# Mutations in a minibinder against UPF0102 protein E3J79_02255

The target is the bacterial UPF0102 protein E3J79_02255.

Target sequence: MITKQKALGNRGEKLVADKLEKQGFTILARNYRKQFGEIDLIASNKDLLIFVEVKLRSSNNIDLAELIVPVKQRRISAAAKAYIAEKNYTNKFCRFDVALIYTAADTPCITYIANAFYVCD

Starting binder sequence: MKLKVKNLKDFKKALKENMDDILKKLEKEGFKKVSKEQVEEVIDQVAEEIIIWTDDGGGGGMDSEDEKKIKKIILQILLLRVIQLLSAIIKSQQ

The predicted pose of the binder on its target:
Amino acid sequence: MITKQKALGNRGEKLVADKLEKQGFTILARNYRKQFGEIDLIASNKDLLIFVEVKLRSSNNIDLAELIVPVKQRRISAAAKAYIAEKNYTNKFCRFDVALIYTAADTPCITYIANAFYVCD
Amino acid sequence: MKLKVKNLKDFKKALKENMDDILKKLEKEGFKKVSKEQVEEVIDQVAEEIIIWTDDGGGGGMDSEDEKKIKKIILQILLLRVIQLLSAIIKSQQ
Repeated sequence: MITKQKALGNRGEKLVADKLEKQGFTILARNYRKQFGEIDLIASNKDLLIFVEVKLRSSNNIDLAELIVPVKQRRISAAAKAYIAEKNYTNKFCRFDVALIYTAADTPCITYIANAFYVCD
Repeated sequence: MKLKVKNLKDFKKALKENMDDILKKLEKEGFKKVSKEQVEEVIDQVAEEIIIWTDDGGGGGMDSEDEKKIKKIILQILLLRVIQLLSAIIKSQQ
């Protein structure tokens, strides 16, 4: 059984994926997980391979520290490097994006921040 | 849909108003020879490179309190982006 918070998170990621597809991206992976890191969405177009962190935000549940800590960025970066090696993606520029989903209203809103951080070691 | 341009100018101003905090964070990371001029140049670069868009599904969107919270989150992300870019520049000069 999916909890209410998990169901809201899944809906938020689907909304982001749908918008990216309308922008011409192909969704390559969802919830890509390694022991050392994880990425919520991976997508590509002709020139870009993007790694997206999706944060569900409600009026009562804000964790800004998790979004902005360098440790989280390093974990996302490590998982991205593993994906590139695993899938042999060598001819694309990489970009790290953040999507913020606010779902307290009747219609969820997306605030999308492209190029939110650089790859980090 | 894109975030309105007036909000980007406000974020550039807010980043520059955080100069002392930026310098303190860089010193904490071991970067002590960073000038205010370097920080301002990086702030300008980050402000020009970041693309922010919002999609409210054609509906009413966020209330003013939620909008303030989102702007605060965006500012924090931009501050970290500035620090990351400055750190990379300084490391490349060594």

All structures and changes in binding described here are computed predictions, not laboratory measurements.

## 1. Positions 69 and 77

The first candidate has arginine in place of Lys69 and methionine in place of Ile77, both in binder helix 3. Lys69 lies against the target's like-charged Arg57, and Ile77 against its Ile113 and Ala116. The predicted interface is about as stable as before, so the starting design remains the incumbent. Methionine also reaches target Leu67 and Val98, while arginine hydrogen-bonds to the Asn60 backbone but presumably retains the repulsion.

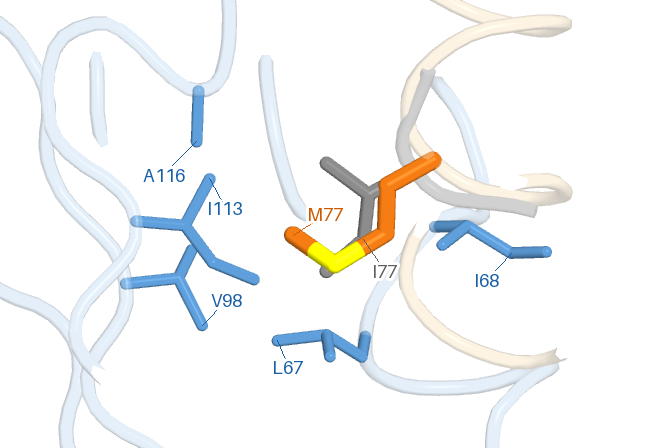
Methionine (orange) in place of Ile77 (gray), with target Leu67, Val98, Ile113 and Ala116 (blue). These views use one predicted model apiece and draw its polar contacts as dashes; some don't hold up in repeat predictions, and the text doesn't count them.

## 2. Positions 52 and 80

Phenylalanine goes in place of both Ile52, in the binder's strand, and Leu80, in helix 3, which touch target Ile113 and Ile68 respectively. The predicted effect on binding is unfavorable. Both contacts persist and Phe80 adds target Gln73, so lost contacts are no explanation; either ring may be too bulky.

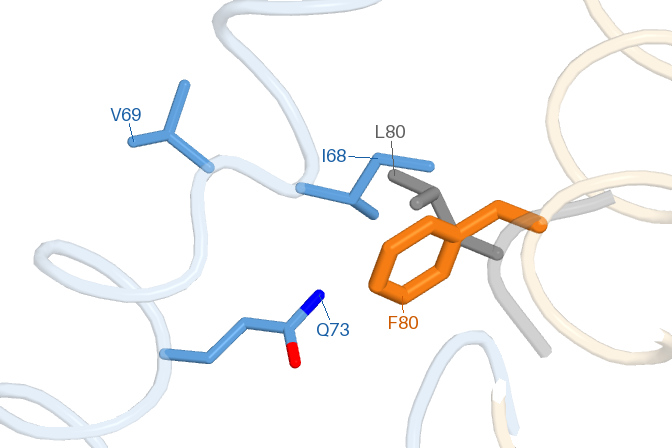
Phenylalanine in place of Leu80, with target Ile68, Val69 and Gln73.

## 3. Positions 55 and 76

This candidate has glutamate in place of Asp55, a strand residue salt-bridged to target Lys19, and serine in place of Gln76, which rests on target Ile68. These mutations do essentially nothing to modelled binding. Glutamate preserves the bridge and a backbone bond to target Ile110. Serine gives up Ile68, suggesting that contact is dispensable.

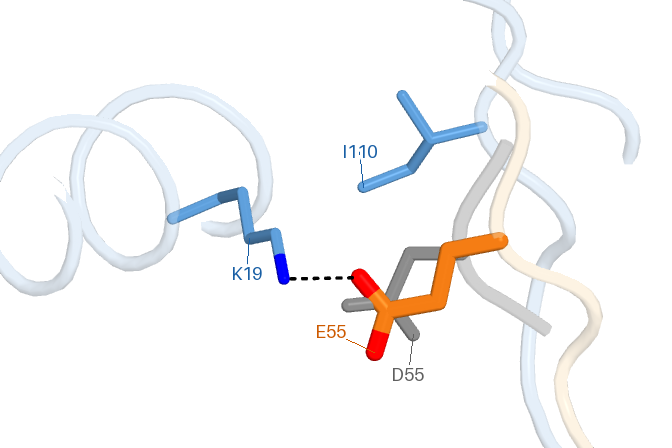
Glutamate in place of Asp55, with target Lys19 and Ile110.

## 4. Positions 54 and 66

Isoleucine goes in place of Thr54, which grazes target Ile110 and Thr111, and glutamine in place of Asp66, a helix 3 residue hydrogen-bonded to target Tyr102. The complex is expected to form about as readily. Ile54 packs against Thr111, and Gln66 touches Tyr102 without the bond; the changes may be minor or may cancel.

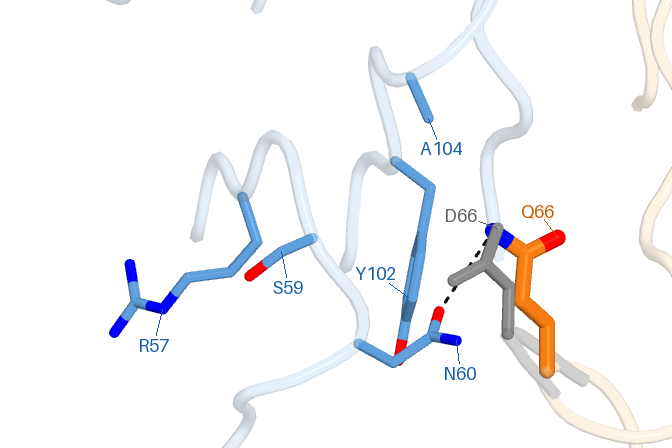
Glutamine in place of Asp66, with target Arg57, Asn60 and Tyr102.

## 5. Positions 43 and 81

Valine goes in place of Ile43, a helix 2 residue without steady target contact, and lysine in place of Arg81, which hydrogen-bonds from helix 3 to target Tyr118 and the Asn115 backbone. Predicted binding goes up, and this candidate becomes the incumbent. Lysine keeps the Asn115 bond and still lies against Tyr118, though no longer bonded to it, while Val43 makes no steady contact. The contacts do not explain the gain, and neither mutation can be credited alone.

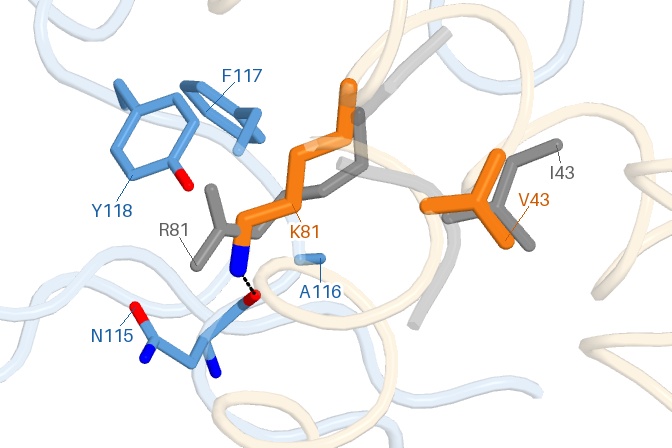
Lysine in place of Arg81 and valine in place of Ile43, with target Asn115, Phe117 and Tyr118.

## 6. Positions 57 and 70

Here leucine stands in place of Gly57, a loop residue brushing target Thr107, and glycine in place of Ile70, which packs from helix 3 against target Tyr102 and Thr111. The modelled binder engages the target far less well than the incumbent. Leu57 reaches target Pro108 and Ile110, but Gly70 loses both partners. Glycine probably leaves a cavity and loosens the helix.

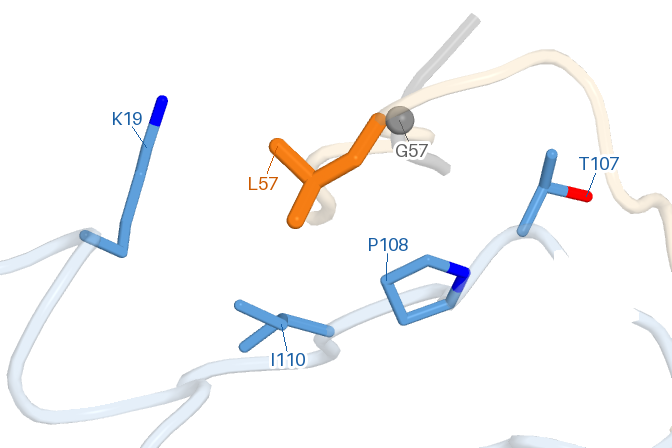
Leucine in place of Gly57, with target Thr107, Pro108 and Ile110.

## 7. Positions 55 and 66

Glutamate in place of Asp55, the partner of target Lys19, is paired with asparagine in place of Asp66, which has no steady target contact in the incumbent. The predicted interface is about as stable as before. The salt bridge survives, and Asn66 settles against target Ile62 and Tyr102, apparently adding little.

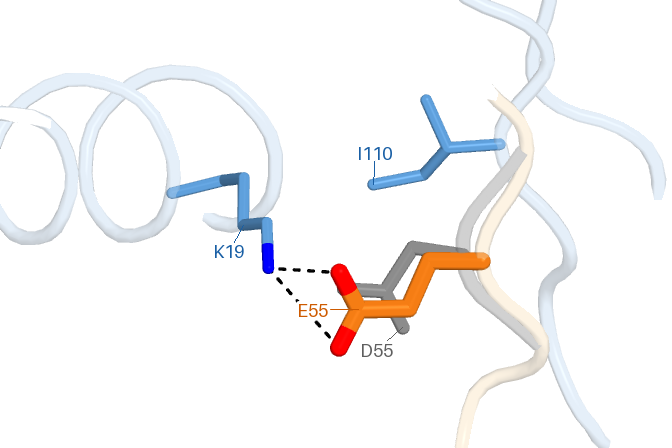
Glutamate in place of Asp55, beside target Lys19 and Ile110.

## 8. Positions 51 and 66

Glutamate goes in place of Ile51, whose backbone pairs with target Ala114, and asparagine again in place of Asp66, which lacks a steady partner. The computed effect on binding is favorable, making this the incumbent. The backbone pairing holds, Asn66 hydrogen-bonds to target Tyr102, and binder Lys69 and Lys81 gain bonds to target Asn60 and Asn115. Since Asn66 brings no gain in candidate 7, Glu51 is the likelier cause. Its side chain shows no specific partner, but an acid may suit this lysine- and arginine-rich target.

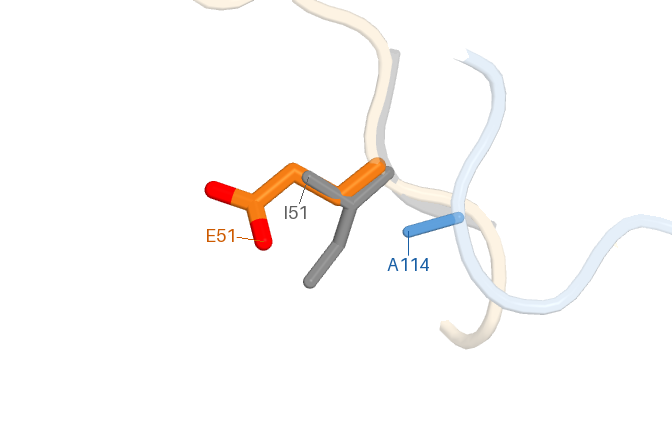
Glutamate in place of Ile51, with target Ala114.

## 9. Positions 50 and 70

This candidate has serine in place of Ile50, a loop residue skimming target Ile113 to Asn115, and glycine in place of Ile70, now against target Ile62 and Thr111. The pair sharply reduces predicted binding. The binder cannot be placed reliably, so new contacts are unknown. Gly70, shared with candidate 6, is the main suspect.

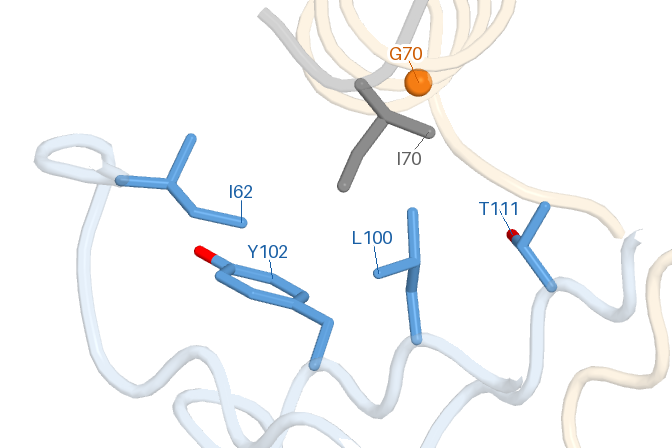
Glycine in place of Ile70, with target Ile62, Tyr102 and Thr111.

## 10. Positions 55 and 56

Glutamate in place of Asp55, bridged to target Lys19, comes with proline in place of Asp56, a loop residue lightly touching target Thr107 to Cys109. The modelled complex forms about as readily. The salt bridge and backbone bond remain, and proline stays peripheral, which probably explains why it is tolerated.

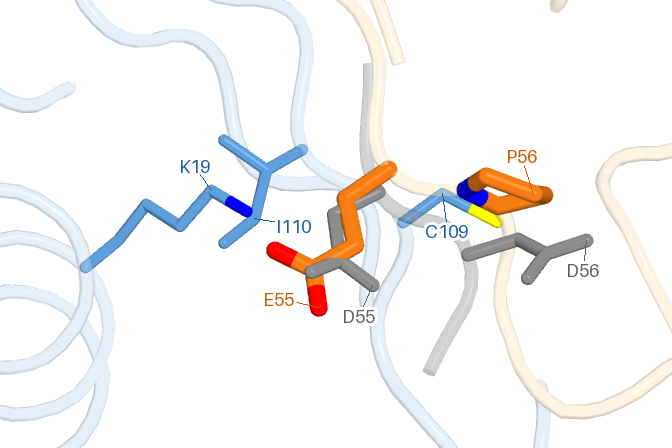
Glutamate in place of Asp55 and proline in place of Asp56, with target Lys19, Cys109 and Ile110.

## 11. Positions 51 and 80

Isoleucine returns in place of Glu51, backbone-paired with target Ala114, and phenylalanine goes in place of Leu80, now only grazing target Ile68 and Gln73. Predicted binding goes down. The pairing holds and Phe80 makes only glancing contacts, but binder Glu49 and Lys81 each lose a bond to target Asn115. This fits a preference for Glu51, although Phe80 also accompanies the decline in candidate 2.

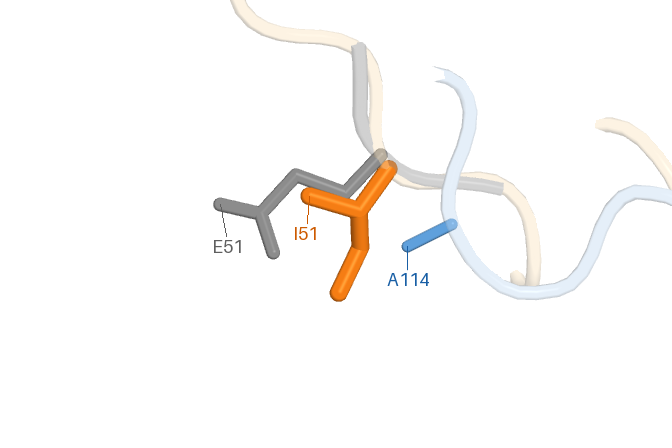
Isoleucine in place of Glu51, with target Ala114.

## 12. Positions 76 and 77

In helix 3, isoleucine goes in place of Gln76, currently without steady target contact, and valine in place of Ile77, which meets target Ile113 and Ala116. Predicted engagement is far poorer than the incumbent's. Ile76 finds no partner and Val77 loses Ala116. Because the longer methionine is tolerated at 77, valine may underfill the site; two adjacent β-branched residues could also strain the helix.

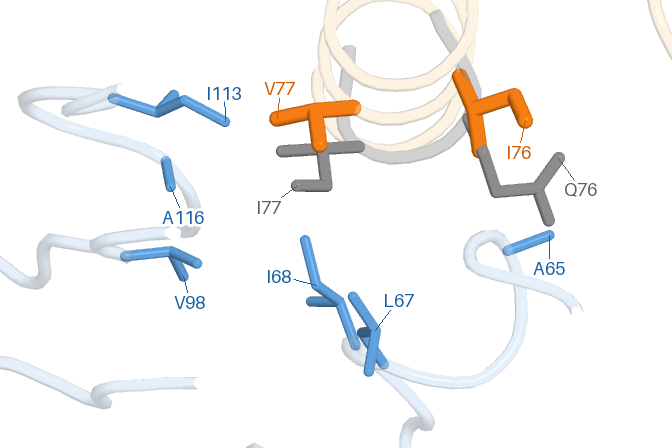
Valine in place of Ile77 and isoleucine in place of Gln76, with target Ile68, Ile113 and Ala116.

## 13. Positions 50 and 58

Two loop mutations put serine in place of Ile50, which skims target Ile113 to Asn115, and aspartate in place of Gly58, which has no steady partner. The predicted interface is less stable. Ser50 brushes only target Ala114, and Asp58 only Thr107. Neighboring binder Glu49 loses its Asn115 bond and Tyr118 packing, so Ile50 may help position this segment.

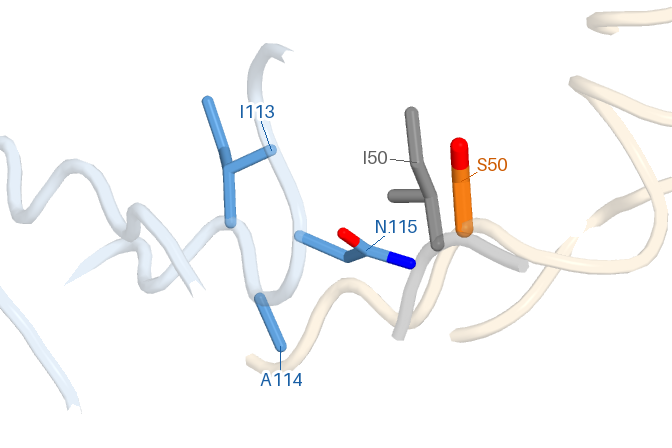
Serine in place of Ile50, with target Ile113, Ala114 and Asn115.

## 14. Positions 58 and 69

Aspartate in place of Gly58, which lacks steady contact, is combined with glutamate in place of Lys69, which bonds to the target's Asn60 backbone and touches Ile62. The computed effect on binding is neutral. Asp58 stays free, and Glu69 loses both contacts without forming a salt bridge to target Arg57. Both mutations appear tolerable, implicating Ser50 in candidate 13.

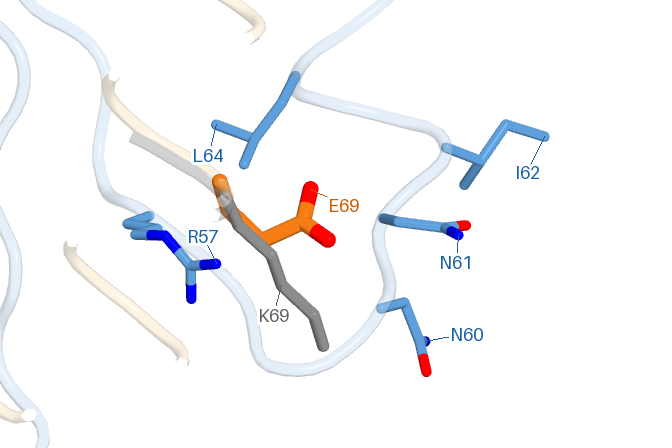
Glutamate in place of Lys69, with target Arg57, Asn60, Ile62 and Leu64.

## 15. Positions 1 and 49

Threonine goes in place of Met1, which lies against target Lys19 and Lys22, and glutamine in place of Glu49, a helix 2 residue hydrogen-bonded to target Asn115 and Tyr118. These mutations reduce modelled binding. Thr1 loses contact and Gln49 retains neither bond. A neutral amide may accept tyrosine's hydrogen bond less well than a carboxylate, though either mutation could be responsible.

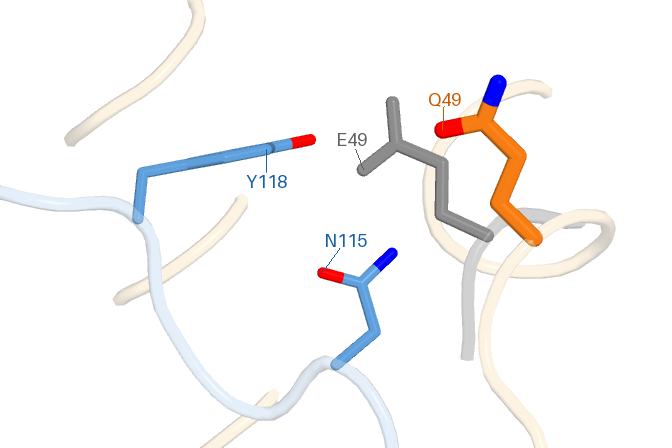
Glutamine in place of Glu49, with target Asn115 and Tyr118.

## 16. Positions 53 and 69

Leucine goes in place of Trp53, which spans target Lys19, Ile110 and Tyr112 from the strand, and glutamate in place of Lys69, the partner of target Asn60 and Ile62. The complex is expected to form less readily. Leu53 keeps only its backbone bond to Tyr112, and Glu69 merely brushes target Leu64. As Glu69 is tolerated in candidate 14, losing the broad indole ring is the probable cause.

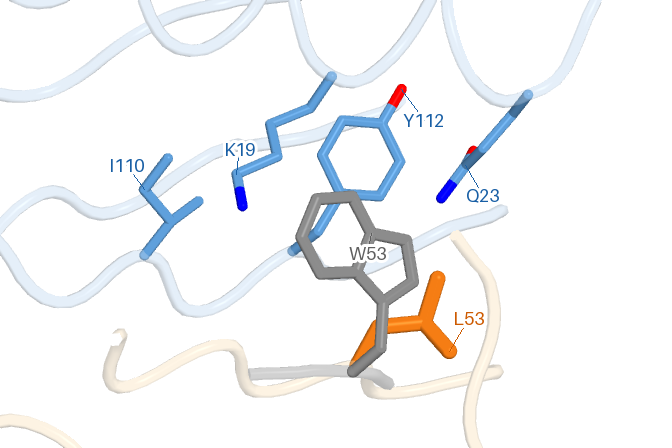
Leucine in place of Trp53, with target Lys19, Ile110 and Tyr112.

## 17. Positions 52 and 85

This candidate has threonine in place of Ile52, which contacts target Ile113, and methionine in place of Leu85, which meets target Tyr118 from helix 3. Predicted binding falls steeply. Met85 keeps its partner, but Thr52 loses contact and the binder shifts, with its Thr54 now backbone-paired to target Tyr112. Removing a hydrophobic anchor may let the strand slip out of register.

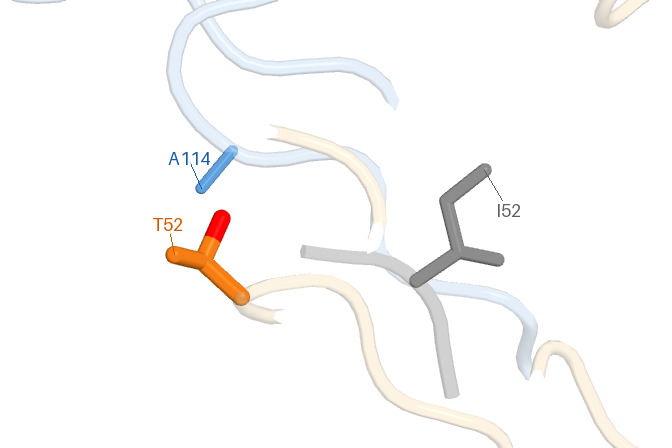
Threonine in place of Ile52, with target Ala114 and the old binder overlaid on the new pose.

## 18. Positions 66 and 80

Aspartate returns in place of Asn66, hydrogen-bonded to target Tyr102, and asparagine goes in place of Leu80, which grazes target Ile68 and Gln73. The modelled binder engages the target about as well as the incumbent. Asp66 keeps the bond and Asn80 remains marginal, suggesting that 66 accepts acid or amide and 80 need not be hydrophobic.

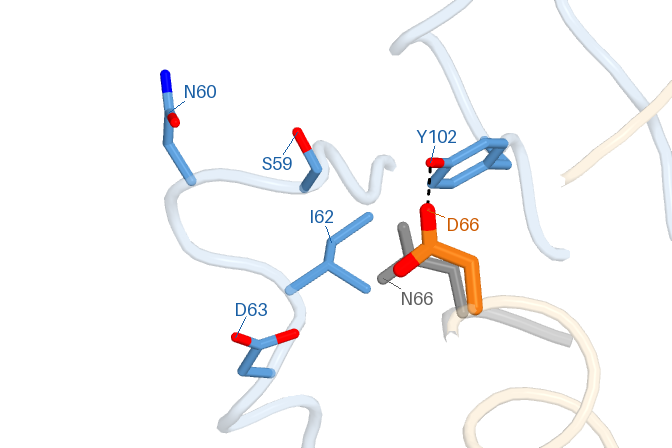
Aspartate in place of Asn66, with target Asn60, Ile62 and Tyr102.

## 19. Positions 51 and 55

Arginine goes in place of Glu51, backbone-paired with target Ala114, and glutamate in place of Asp55, bridged to target Lys19. The predicted interface is less stable. Both backbone bonds remain, but the salt bridge is lost. Glu55 is tolerated in earlier candidates, so the charge reversal at 51 is the likelier cause.

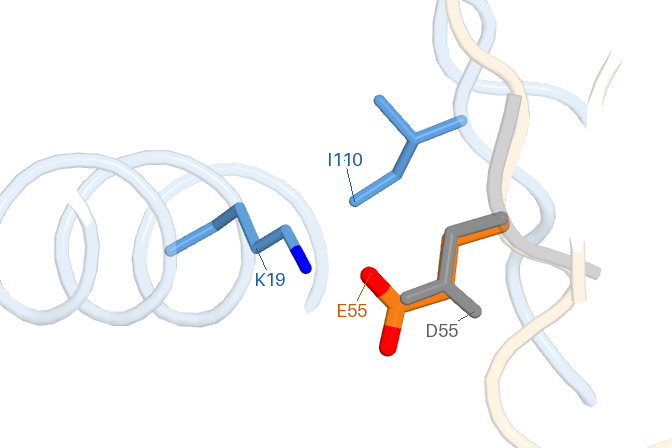
Glutamate in place of Asp55, near target Lys19 and Ile110.

## What the predictions favor

The best design is candidate 8, which carries Val43, Glu51, Asn66 and Lys81. It has a confidently modelled interface and is predicted to bind far better than the starting design.

Final binder sequence: MKLKVKNLKDFKKALKENMDDILKKLEKEGFKKVSKEQVEEVVDQVAEEIEIWTDDGGGGGMDSENEKKIKKIILQILLLKVIQLLSAIIKSQQ

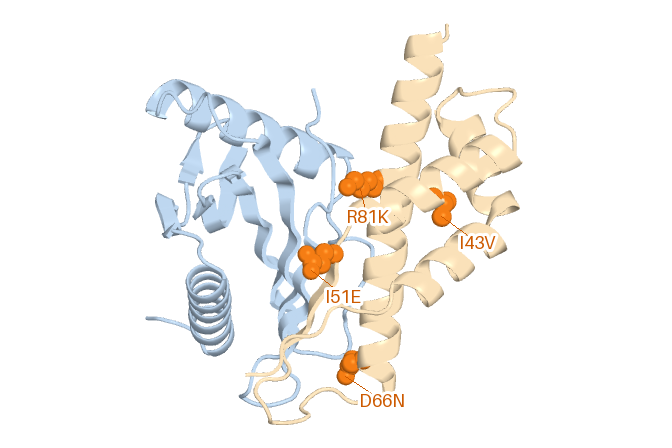
The final complex, with the target pale blue, the binder pale orange and side chains that differ from the start as orange spheres.

The predictions favor a binder strand whose positions 51, 53 and 55 pair by backbone with target Ala114, Tyr112 and Ile110. Along it they prefer glutamate at 51, isoleucine at 52, a broad aromatic at 53 and an acid at 55 facing target Lys19. Just before the strand, Glu49 and Ile50 appear worth keeping.

Binder helix 3 supplies the other half of the interface, with isoleucine at 70, isoleucine or methionine at 77, and Ile73, never varied, against target Ile62, Leu64, Leu67 and Leu100. Binder Lys81, Gln84 and Leu85 join Glu49 around target Tyr118. Positions 56, 58, 66 and 69 tolerate the substitutions tried.

Because the mutations come in pairs, individual liabilities are inferred. The predictions argue against shrinking binder positions 50, 52, 53, 70 or 77, against isoleucine or arginine at 51, and, less clearly, against phenylalanine at 52 or 80 and removing the charge at 49.